Nanobody substitutions against a DUF4406 domain-containing protein from Prevotella

Target sequence: MNKRVYISLPITGRELEERRAYADKAAEKIREKSLDKEKIKTITPFEINEDPSLPYSQLMGKDIAALLECSAILLCKGWEKSKGCRLEKATADIYDLEILFEE

Starting nanobody, numbered sequentially along the chain: QVQLQESGGGLVQAGGSLRLSCAASGGTFRIKQMAWFRQAPGKAREFAAGITRSGIWADYEDSVKGRFTISRDNAKNTMYLQMNSLKPEDTAVYYCAASDSNEWYDGRDPDGLDYWGKGTQVTVSS

Backbone model:
Amino acid sequence: MNKRVYISLPITGRELEERRAYADKAAEKIREKSLDKEKIKTITPFEINEDPSLPYSQLMGKDIAALLECSAILLCKGWEKSKGCRLEKATADIYDLEILFEE
Amino acid sequence: QVQLQESGGGLVQAGGSLRLSCAASGGTFRIKQMAWFRQAPGKAREFAAGITRSGIWADYEDSVKGRFTISRDNAKNTMYLQMNSLKPEDTAVYYCAASDSNEWYDGRDPDGLDYWGKGTQVTVSS
């Protein structure tokens, strides 16, 4: 049983190291709040895309491929105004992934 | 047609515990998230606890955090609410609810839940 949560957060136009720290913290929080902490794994866009200098289409394509291997998505604050997050949410909805929202 | 049946309610002294169950039947493939709501006399129905379809995440109203634990067993189509350290203020009818949506909304809004049980009375005496 693959219980992996994709961390979806706005990145474009933001400071990358701050966003990496935010993503890591969000991932830790969702694992900590899990009812079965040993069975929950997370993945962030920064763990998927180690080279942020790649064209956006390649970064987004790799993110979507990774998302489709997950069982759930966590939509972080600000997702409504992010094109990447909105695409990821739509993908999760279409493919019947569980959709979670940050507090 | 989805049906939700609560059980486990009753009378208990303050400081005591109860475990509520909610058994789902009829079209259970439509049940995604599940929640417990409660309604005290003369008050609006309020969110108590919610749990995701997979059971990997739960949310609680502030007044019950640390005392109530929600869980579910998808193989049995049953949700549970373990209620510890009960207070007279916990006296209410407790309703099982469920959503047919793929999205986890803040389950605090009862209009976001598609299916409801008939409720079970919990009474906590001083």

The structures and effects described here are a model's predictions, plausible but not verified by experiment.

1. What does K32Q/N102D do to the starting nanobody, which serves as the reference until a variant overtakes it? Its K32 lies in CDR1 and its N102 in CDR3, and neither has dependable contacts because the model cannot settle where this nanobody sits. The variant scores below the reference. Its placement is also uncertain, so the effect of removing a positive charge and adding a negative one cannot be traced.

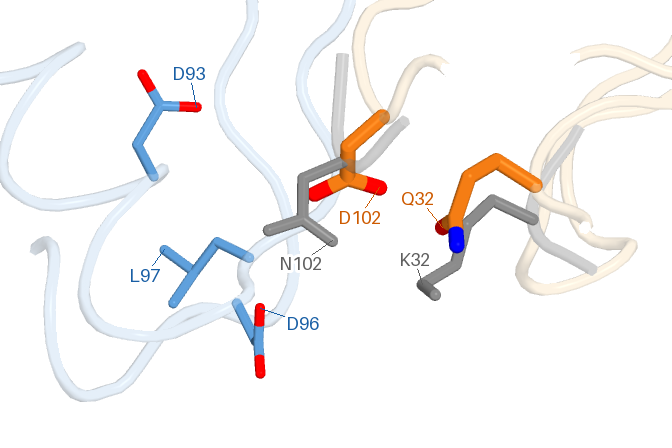
K32Q/N102D near target D93, D96 and L97, with old side chains in gray, new ones in orange and target residues in blue. The close-ups each come from a single predicted structure, whose polar contacts are dashed; the text goes by what most predictions agree on, which may be fewer bonds.

2. How does S54K fare? It replaces a small CDR2 serine, whose partners are still unknown, with a long, positive side chain. The calculation disfavors it. The binding mode remains unresolved and offers no explanation.

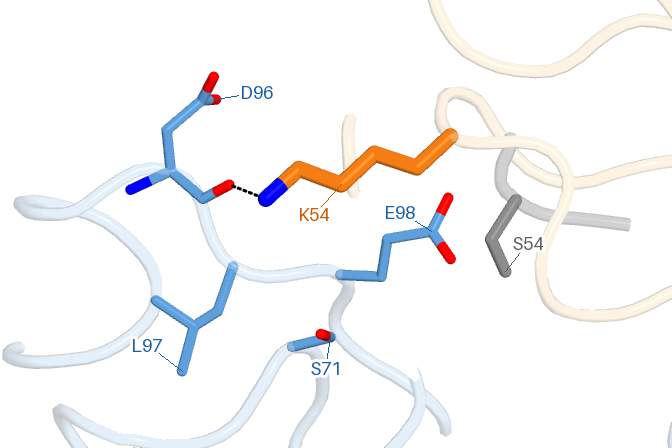
S54K with target S71, D96, L97 and E98.

3. What about T52D/S54P? These CDR2 residues, neither with established contacts, give way to an acid and a backbone-restricting proline. The pair is predicted to be harmful. The model again finds no reliable arrangement, and neither substitution can be singled out.

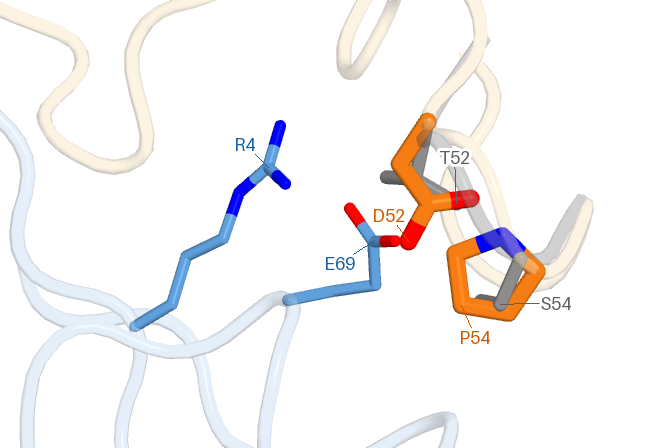
T52D/S54P with target R4 and E69, the old binder overlaid on the new pose.

4. Does CDR2 suit the rings introduced by I51F/S54H? Neither original residue can yet be assigned a target partner. This variant scores below the reference too. Its position on the target is doubtful, leaving the cause open.

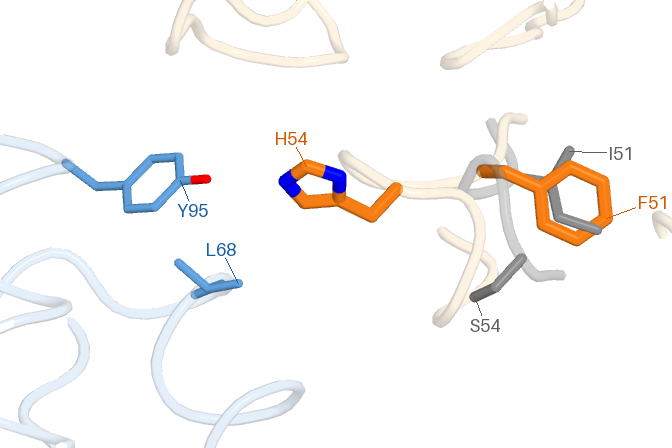
I51F/S54H with target L68 and Y95, the old binder overlaid on the new pose.

5. What happens when E103R reverses a charge in CDR3? The glutamate has no trustworthy contacts at this stage. The reversal is predicted to destabilize the complex. With the arginine's surroundings equally uncertain, no particular interaction can be blamed.

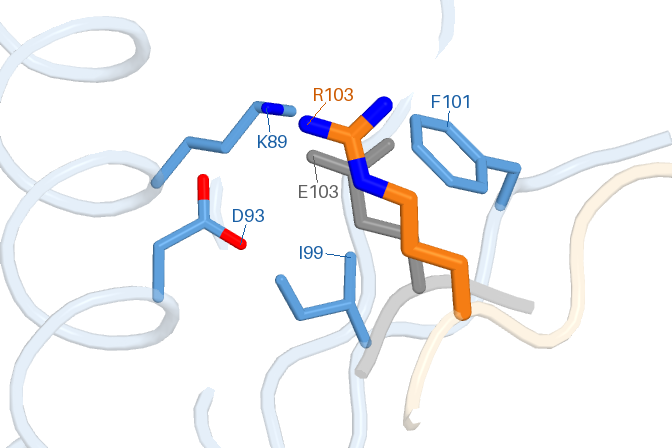
E103R with target K89, D93, I99 and F101.

6. How does CDR3 respond to N102K/W104G? The variant adds a positive charge and removes a large aromatic side chain, at positions whose contacts are undetermined. It is disfavored by the calculation. No dependable complex emerges to show why, and the starting nanobody remains the reference.

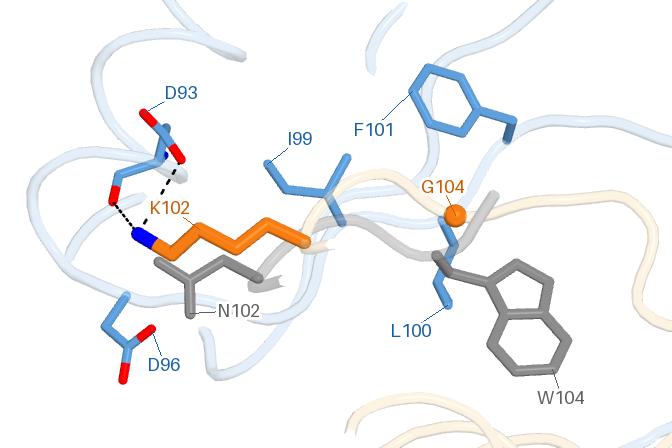
N102K/W104G with target D93, D96, I99, L100 and F101.

7. What comes of I56L, which swaps one isomer for another in CDR2? The isoleucine has no reliably known partners. The variant scores far above the reference and takes its place. The model now positions the nanobody with confidence: L56 rests against target K3 and I40, and its backbone hydrogen-bonds to target S34 and to the backbone of L35. Leucine branches one carbon farther from the main chain than isoleucine does, which may let the loop lie close enough to form these bonds.

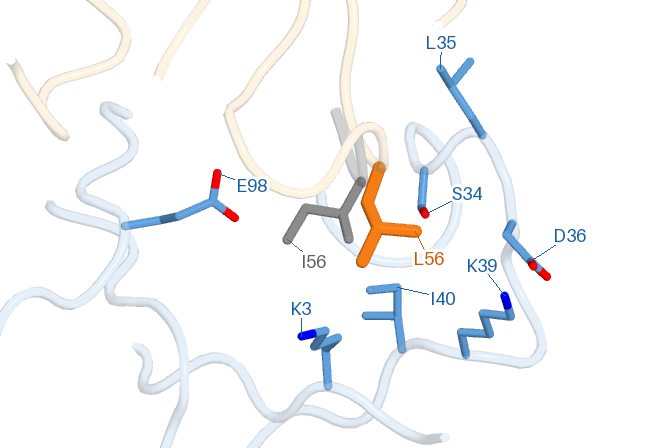
I56L with target K3, S34, L35, D36, K39 and I40.

8. What is the effect of K32Y/Y105R? In the new reference, K32 of CDR1 only grazes target D96, while Y105 of CDR3 leans on target F101. The pair is predicted to stabilize the complex, and both substitutions are carried forward. Y32 makes no lasting contact, and R105 still lies against F101, presumably using its long hydrocarbon stem or flat tip. Nearby, the binder's N102 gains packing on target I99 while giving up a hydrogen bond to D96 and packing on L97. A better-seated CDR3 could account for the gain, but neither substitution can be credited alone.

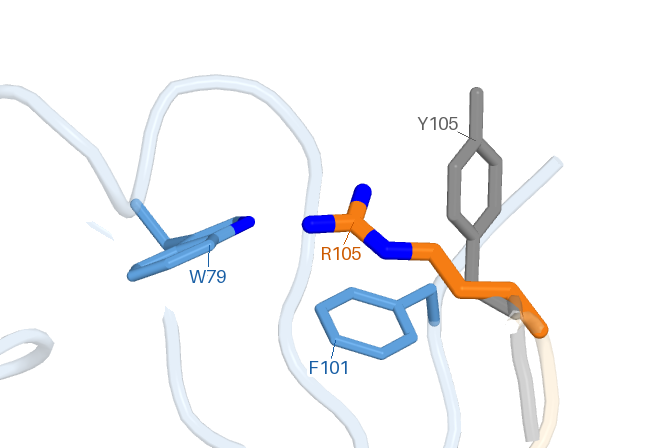
Y105R with target W79 and F101.

9. How does the interface take W57R/R108F? W57 in CDR2 nestles among target V5, I30, K33, S34, I40 and L100 and hydrogen-bonds to the backbone of I30, whereas R108 in CDR3 has no regular partner. The calculation strongly disfavors the variant. The model can no longer place the nanobody reliably. The likelier cause is the loss of tryptophan, since a flexible, charged arginine is a poor match for this largely nonpolar site between helix and strands, although R108F may contribute.

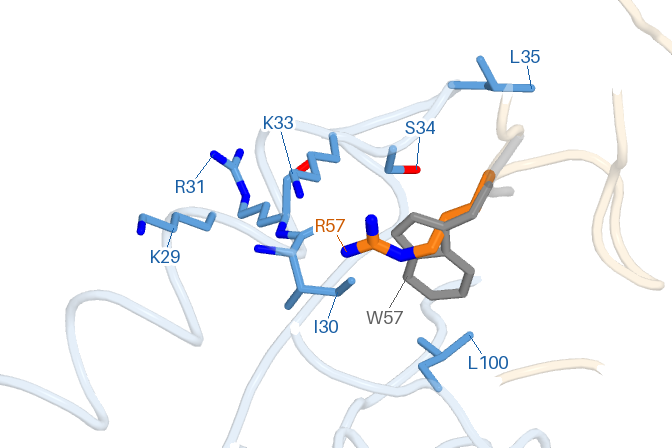
W57R with target I30, K33, S34, L35 and L100, the variant overlaid on the earlier design's pose.

10. What follows from L56T/E103Y, with one substitution in CDR2 and one in CDR3? L56 contacts target K3, K39 and I40 and bonds through its backbone to S34 and L35. The binder's E103 forms a salt bridge with target K89 and lies against I99 and F101, though it is also near the like-charged D93. The variant is predicted to be very harmful. T56 retains only the backbone bond with L35. Y103 hydrogen-bonds to and packs against K89 and D93 while keeping I99 and F101, but it cannot form a salt bridge. The new contacts apparently do not make up for the lost leucine packing, the lost charge pairing, or both.

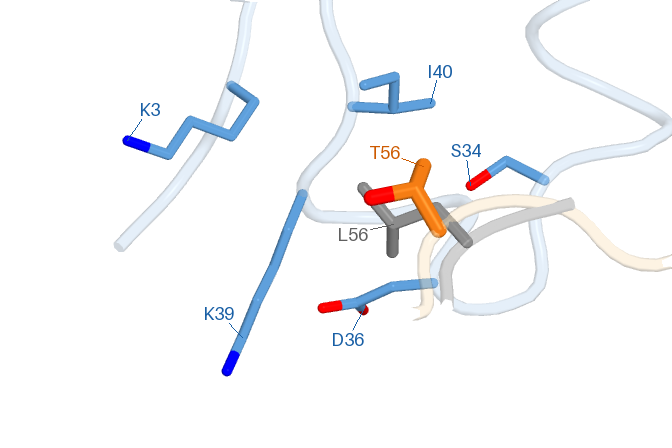
L56T with target K3, S34, D36, K39 and I40.

11. And if the same positions receive L56F/E103D? The leucine against target K3, K39 and I40 becomes a larger ring, and the glutamate paired with target K89 becomes a shorter acid. This is predicted to destabilize the complex. F56 keeps the leucine's contacts and adds D36, but D103 touches only F101. Elsewhere, the binder's S54 and W57 gain contact with target K3, its A58 leaves L35, and its R105 ends up near the like-charged K89. Aspartate may be too short to reach K89, though the rearrangement around the phenylalanine could also carry a cost.

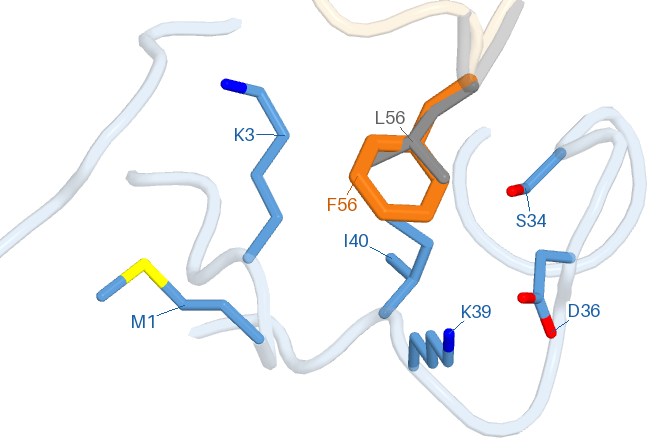
L56F with target M1, K3, S34, D36, K39 and I40.

12. What does L56I/W57R do to CDR2? It restores the original isoleucine at the position that meets target K3, K39 and I40, and replaces the tryptophan lodged among V5, I30, I40 and L100. The variant scores far below the reference. The binding mode becomes uncertain again. This fits the earlier behavior of designs carrying either I56 or R57, but their shares cannot be separated here.

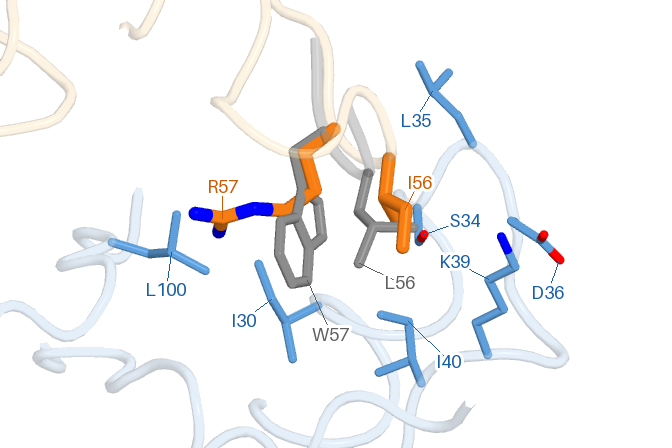
L56I/W57R with target I30, S34, L35, I40 and L100, the variant overlaid on the earlier design's pose.

13. How does N102K fare on its own? The asparagine hydrogen-bonds to the backbone of target L97, packs against I99 and pairs its own backbone with that of I99. The substitution is predicted to destabilize the complex greatly. Lysine keeps the I99 interactions, touches D93 and D96 and forms a salt bridge with D96, and the binder's E103 is no longer close to D93. The bond to L97, however, is gone. A short amide fitted to the target's backbone seems to be worth more here than a charge pair made by a long, flexible side chain.

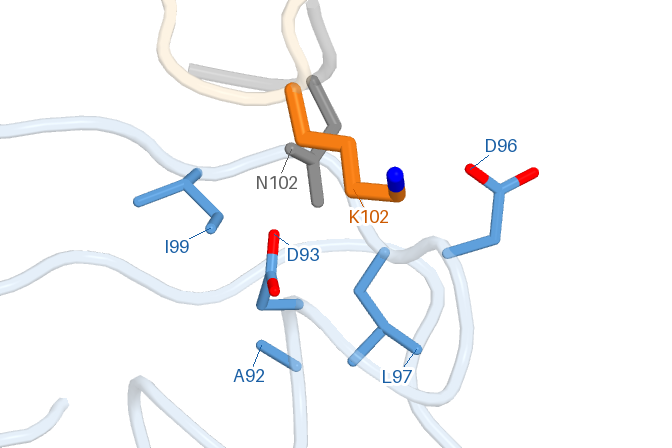
N102K with target A92, D93, D96, L97 and I99.

14. What happens with S54D? This CDR2 serine hydrogen-bonds to target E98 through both its hydroxyl and its backbone. The acid is strongly disfavored by the calculation. D54 loses those bonds and merely brushes target K3. The binder's R53 trades its backbone bond to E98 for a salt bridge with it, L56 loses K39, and E103 moves away from D93. Aspartate lacks serine's donor hydroxyl and probably repels E98, shifting the loop.

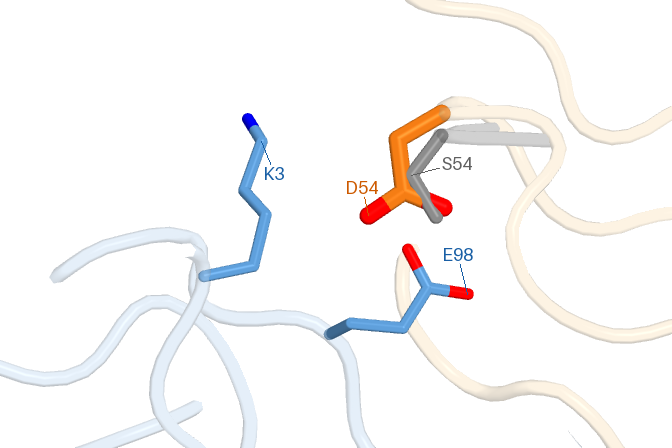
S54D with target K3 and E98.

15. What does N102Y bring? A large phenol replaces the asparagine that bonds to the backbones of target L97 and I99. The change is predicted to be highly harmful. The model loses confidence in the nanobody's placement, so no new contacts can be described. Together with the lysine result, this suggests that the site calls for a compact side chain with asparagine's hydrogen-bonding geometry.

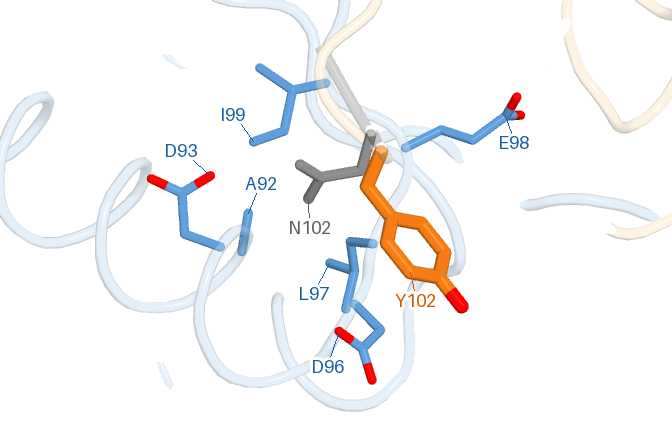
N102Y with target A92, D93, D96, L97, E98 and I99.

16. How do the conservative CDR3 substitutions W104F/D111E perform? W104 lies against target L100 and pairs its backbone with that of I99, while D111 has no persistent target contact. The calculation favors this variant, and it becomes the reference. F104 preserves the tryptophan's interactions, E111 likewise has no steady partner, and the binder's L56 loses touch with target K39. A smaller ring evidently suffices beside L100, but the contacts explain neither the gain nor which substitution supplies it.

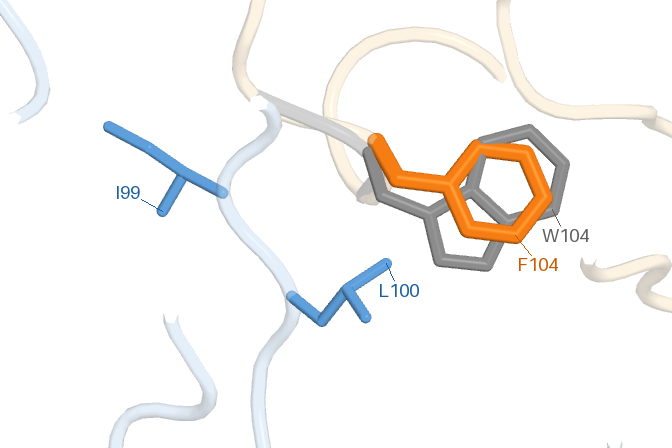
W104F with target I99 and L100.

17. What is the result of G55H/R105L? G55 in CDR2 makes only glancing contact with target L35, and R105 in CDR3 rests on target F101. The variant falls far below the reference in score. H55 and L105 keep much the same contacts as their predecessors. However, the binder's I51 meets L35 while A58 leaves it, and N102 loses a hydrogen bond that it makes in the reference to the backbone of target A92. Glycine may permit a turn that histidine strains, or leucine may seat CDR3 less well than arginine.

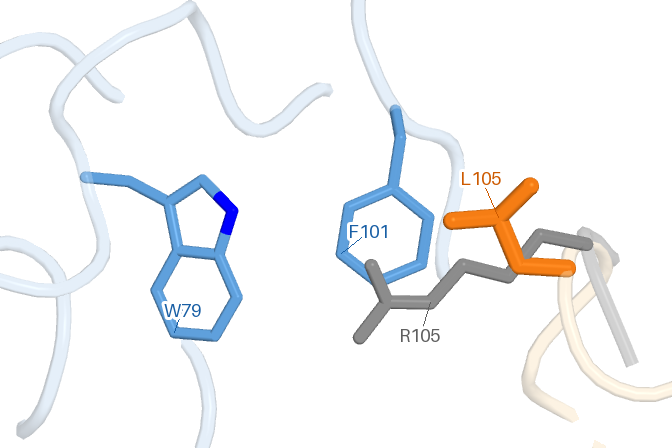
R105L with target W79 and F101.

18. What do the hydroxyl side chains of S54T/R105S do? In the reference, S54 bonds to target E98 through side chain and backbone, and R105 lies against target F101. The pair is predicted to destabilize the complex severely. T54 keeps the side-chain bond but loses the backbone one, S105 scarcely reaches F101, and the binder's A58 parts from target L35. Threonine's extra methyl may displace CDR2, and serine is probably too short to cover F101, so either could be responsible.

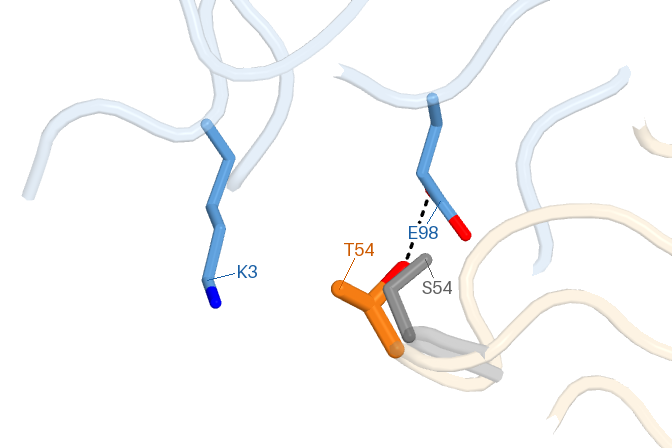
S54T/R105S with target K3 and E98.

The best design overall is variant 16, which carries K32Y/I56L/W104F/Y105R/D111E. It scores far above the starting nanobody, and its interface is modelled with confidence.

Final sequence: QVQLQESGGGLVQAGGSLRLSCAASGGTFRIYQMAWFRQAPGKAREFAAGITRSGLWADYEDSVKGRFTISRDNAKNTMYLQMNSLKPEDTAVYYCAASDSNEFRDGRDPEGLDYWGKGTQVTVSS

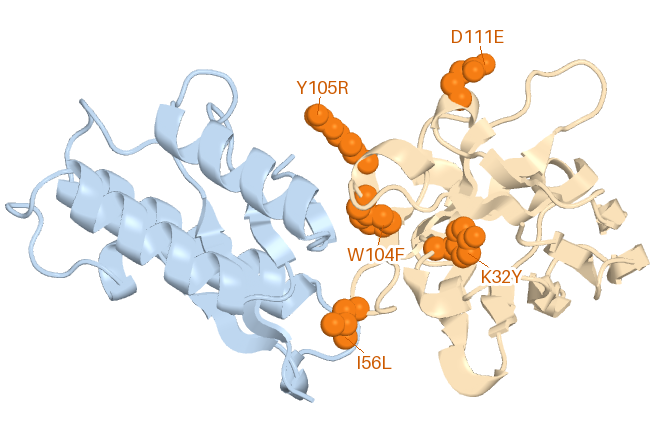
The final complex, with the target in pale blue, the binder in pale orange and side chains that differ from the start as orange spheres.

The predictions favor a binder that grips this target with CDR2 and CDR3. In CDR2, they favor leucine at 56, against target K3 and I40 with its backbone bonded to S34 and L35, and tryptophan at 57 in the nonpolar site formed by V5, I30, I40 and L100. Position 54 does best as a small serine donating hydrogen bonds to target E98. The binder's R53 adds a salt bridge to target D96 and its A58 touches L35, although neither was varied.

In CDR3, the predictions favor a compact asparagine at 102 that bonds to the backbones of target A92 and L97, with the main chain at 102 and 104 pairing with target I99. They also support a glutamate at 103 long enough to reach target K89, an aromatic ring at 104 against L100, and arginine at 105 over F101. The evidence for these last three, as for W57, comes largely from paired substitutions and is less certain.

The clearest things to avoid are an acid at 54 and long or bulky side chains at 102. Designs with isoleucine or threonine at 56, arginine at 57, histidine at 55, or leucine or serine at 105 are also disfavored, though most of these were tried only in pairs. Here a new salt bridge does not secure a better predicted complex when it comes at the expense of hydrogen bonds involving the backbone.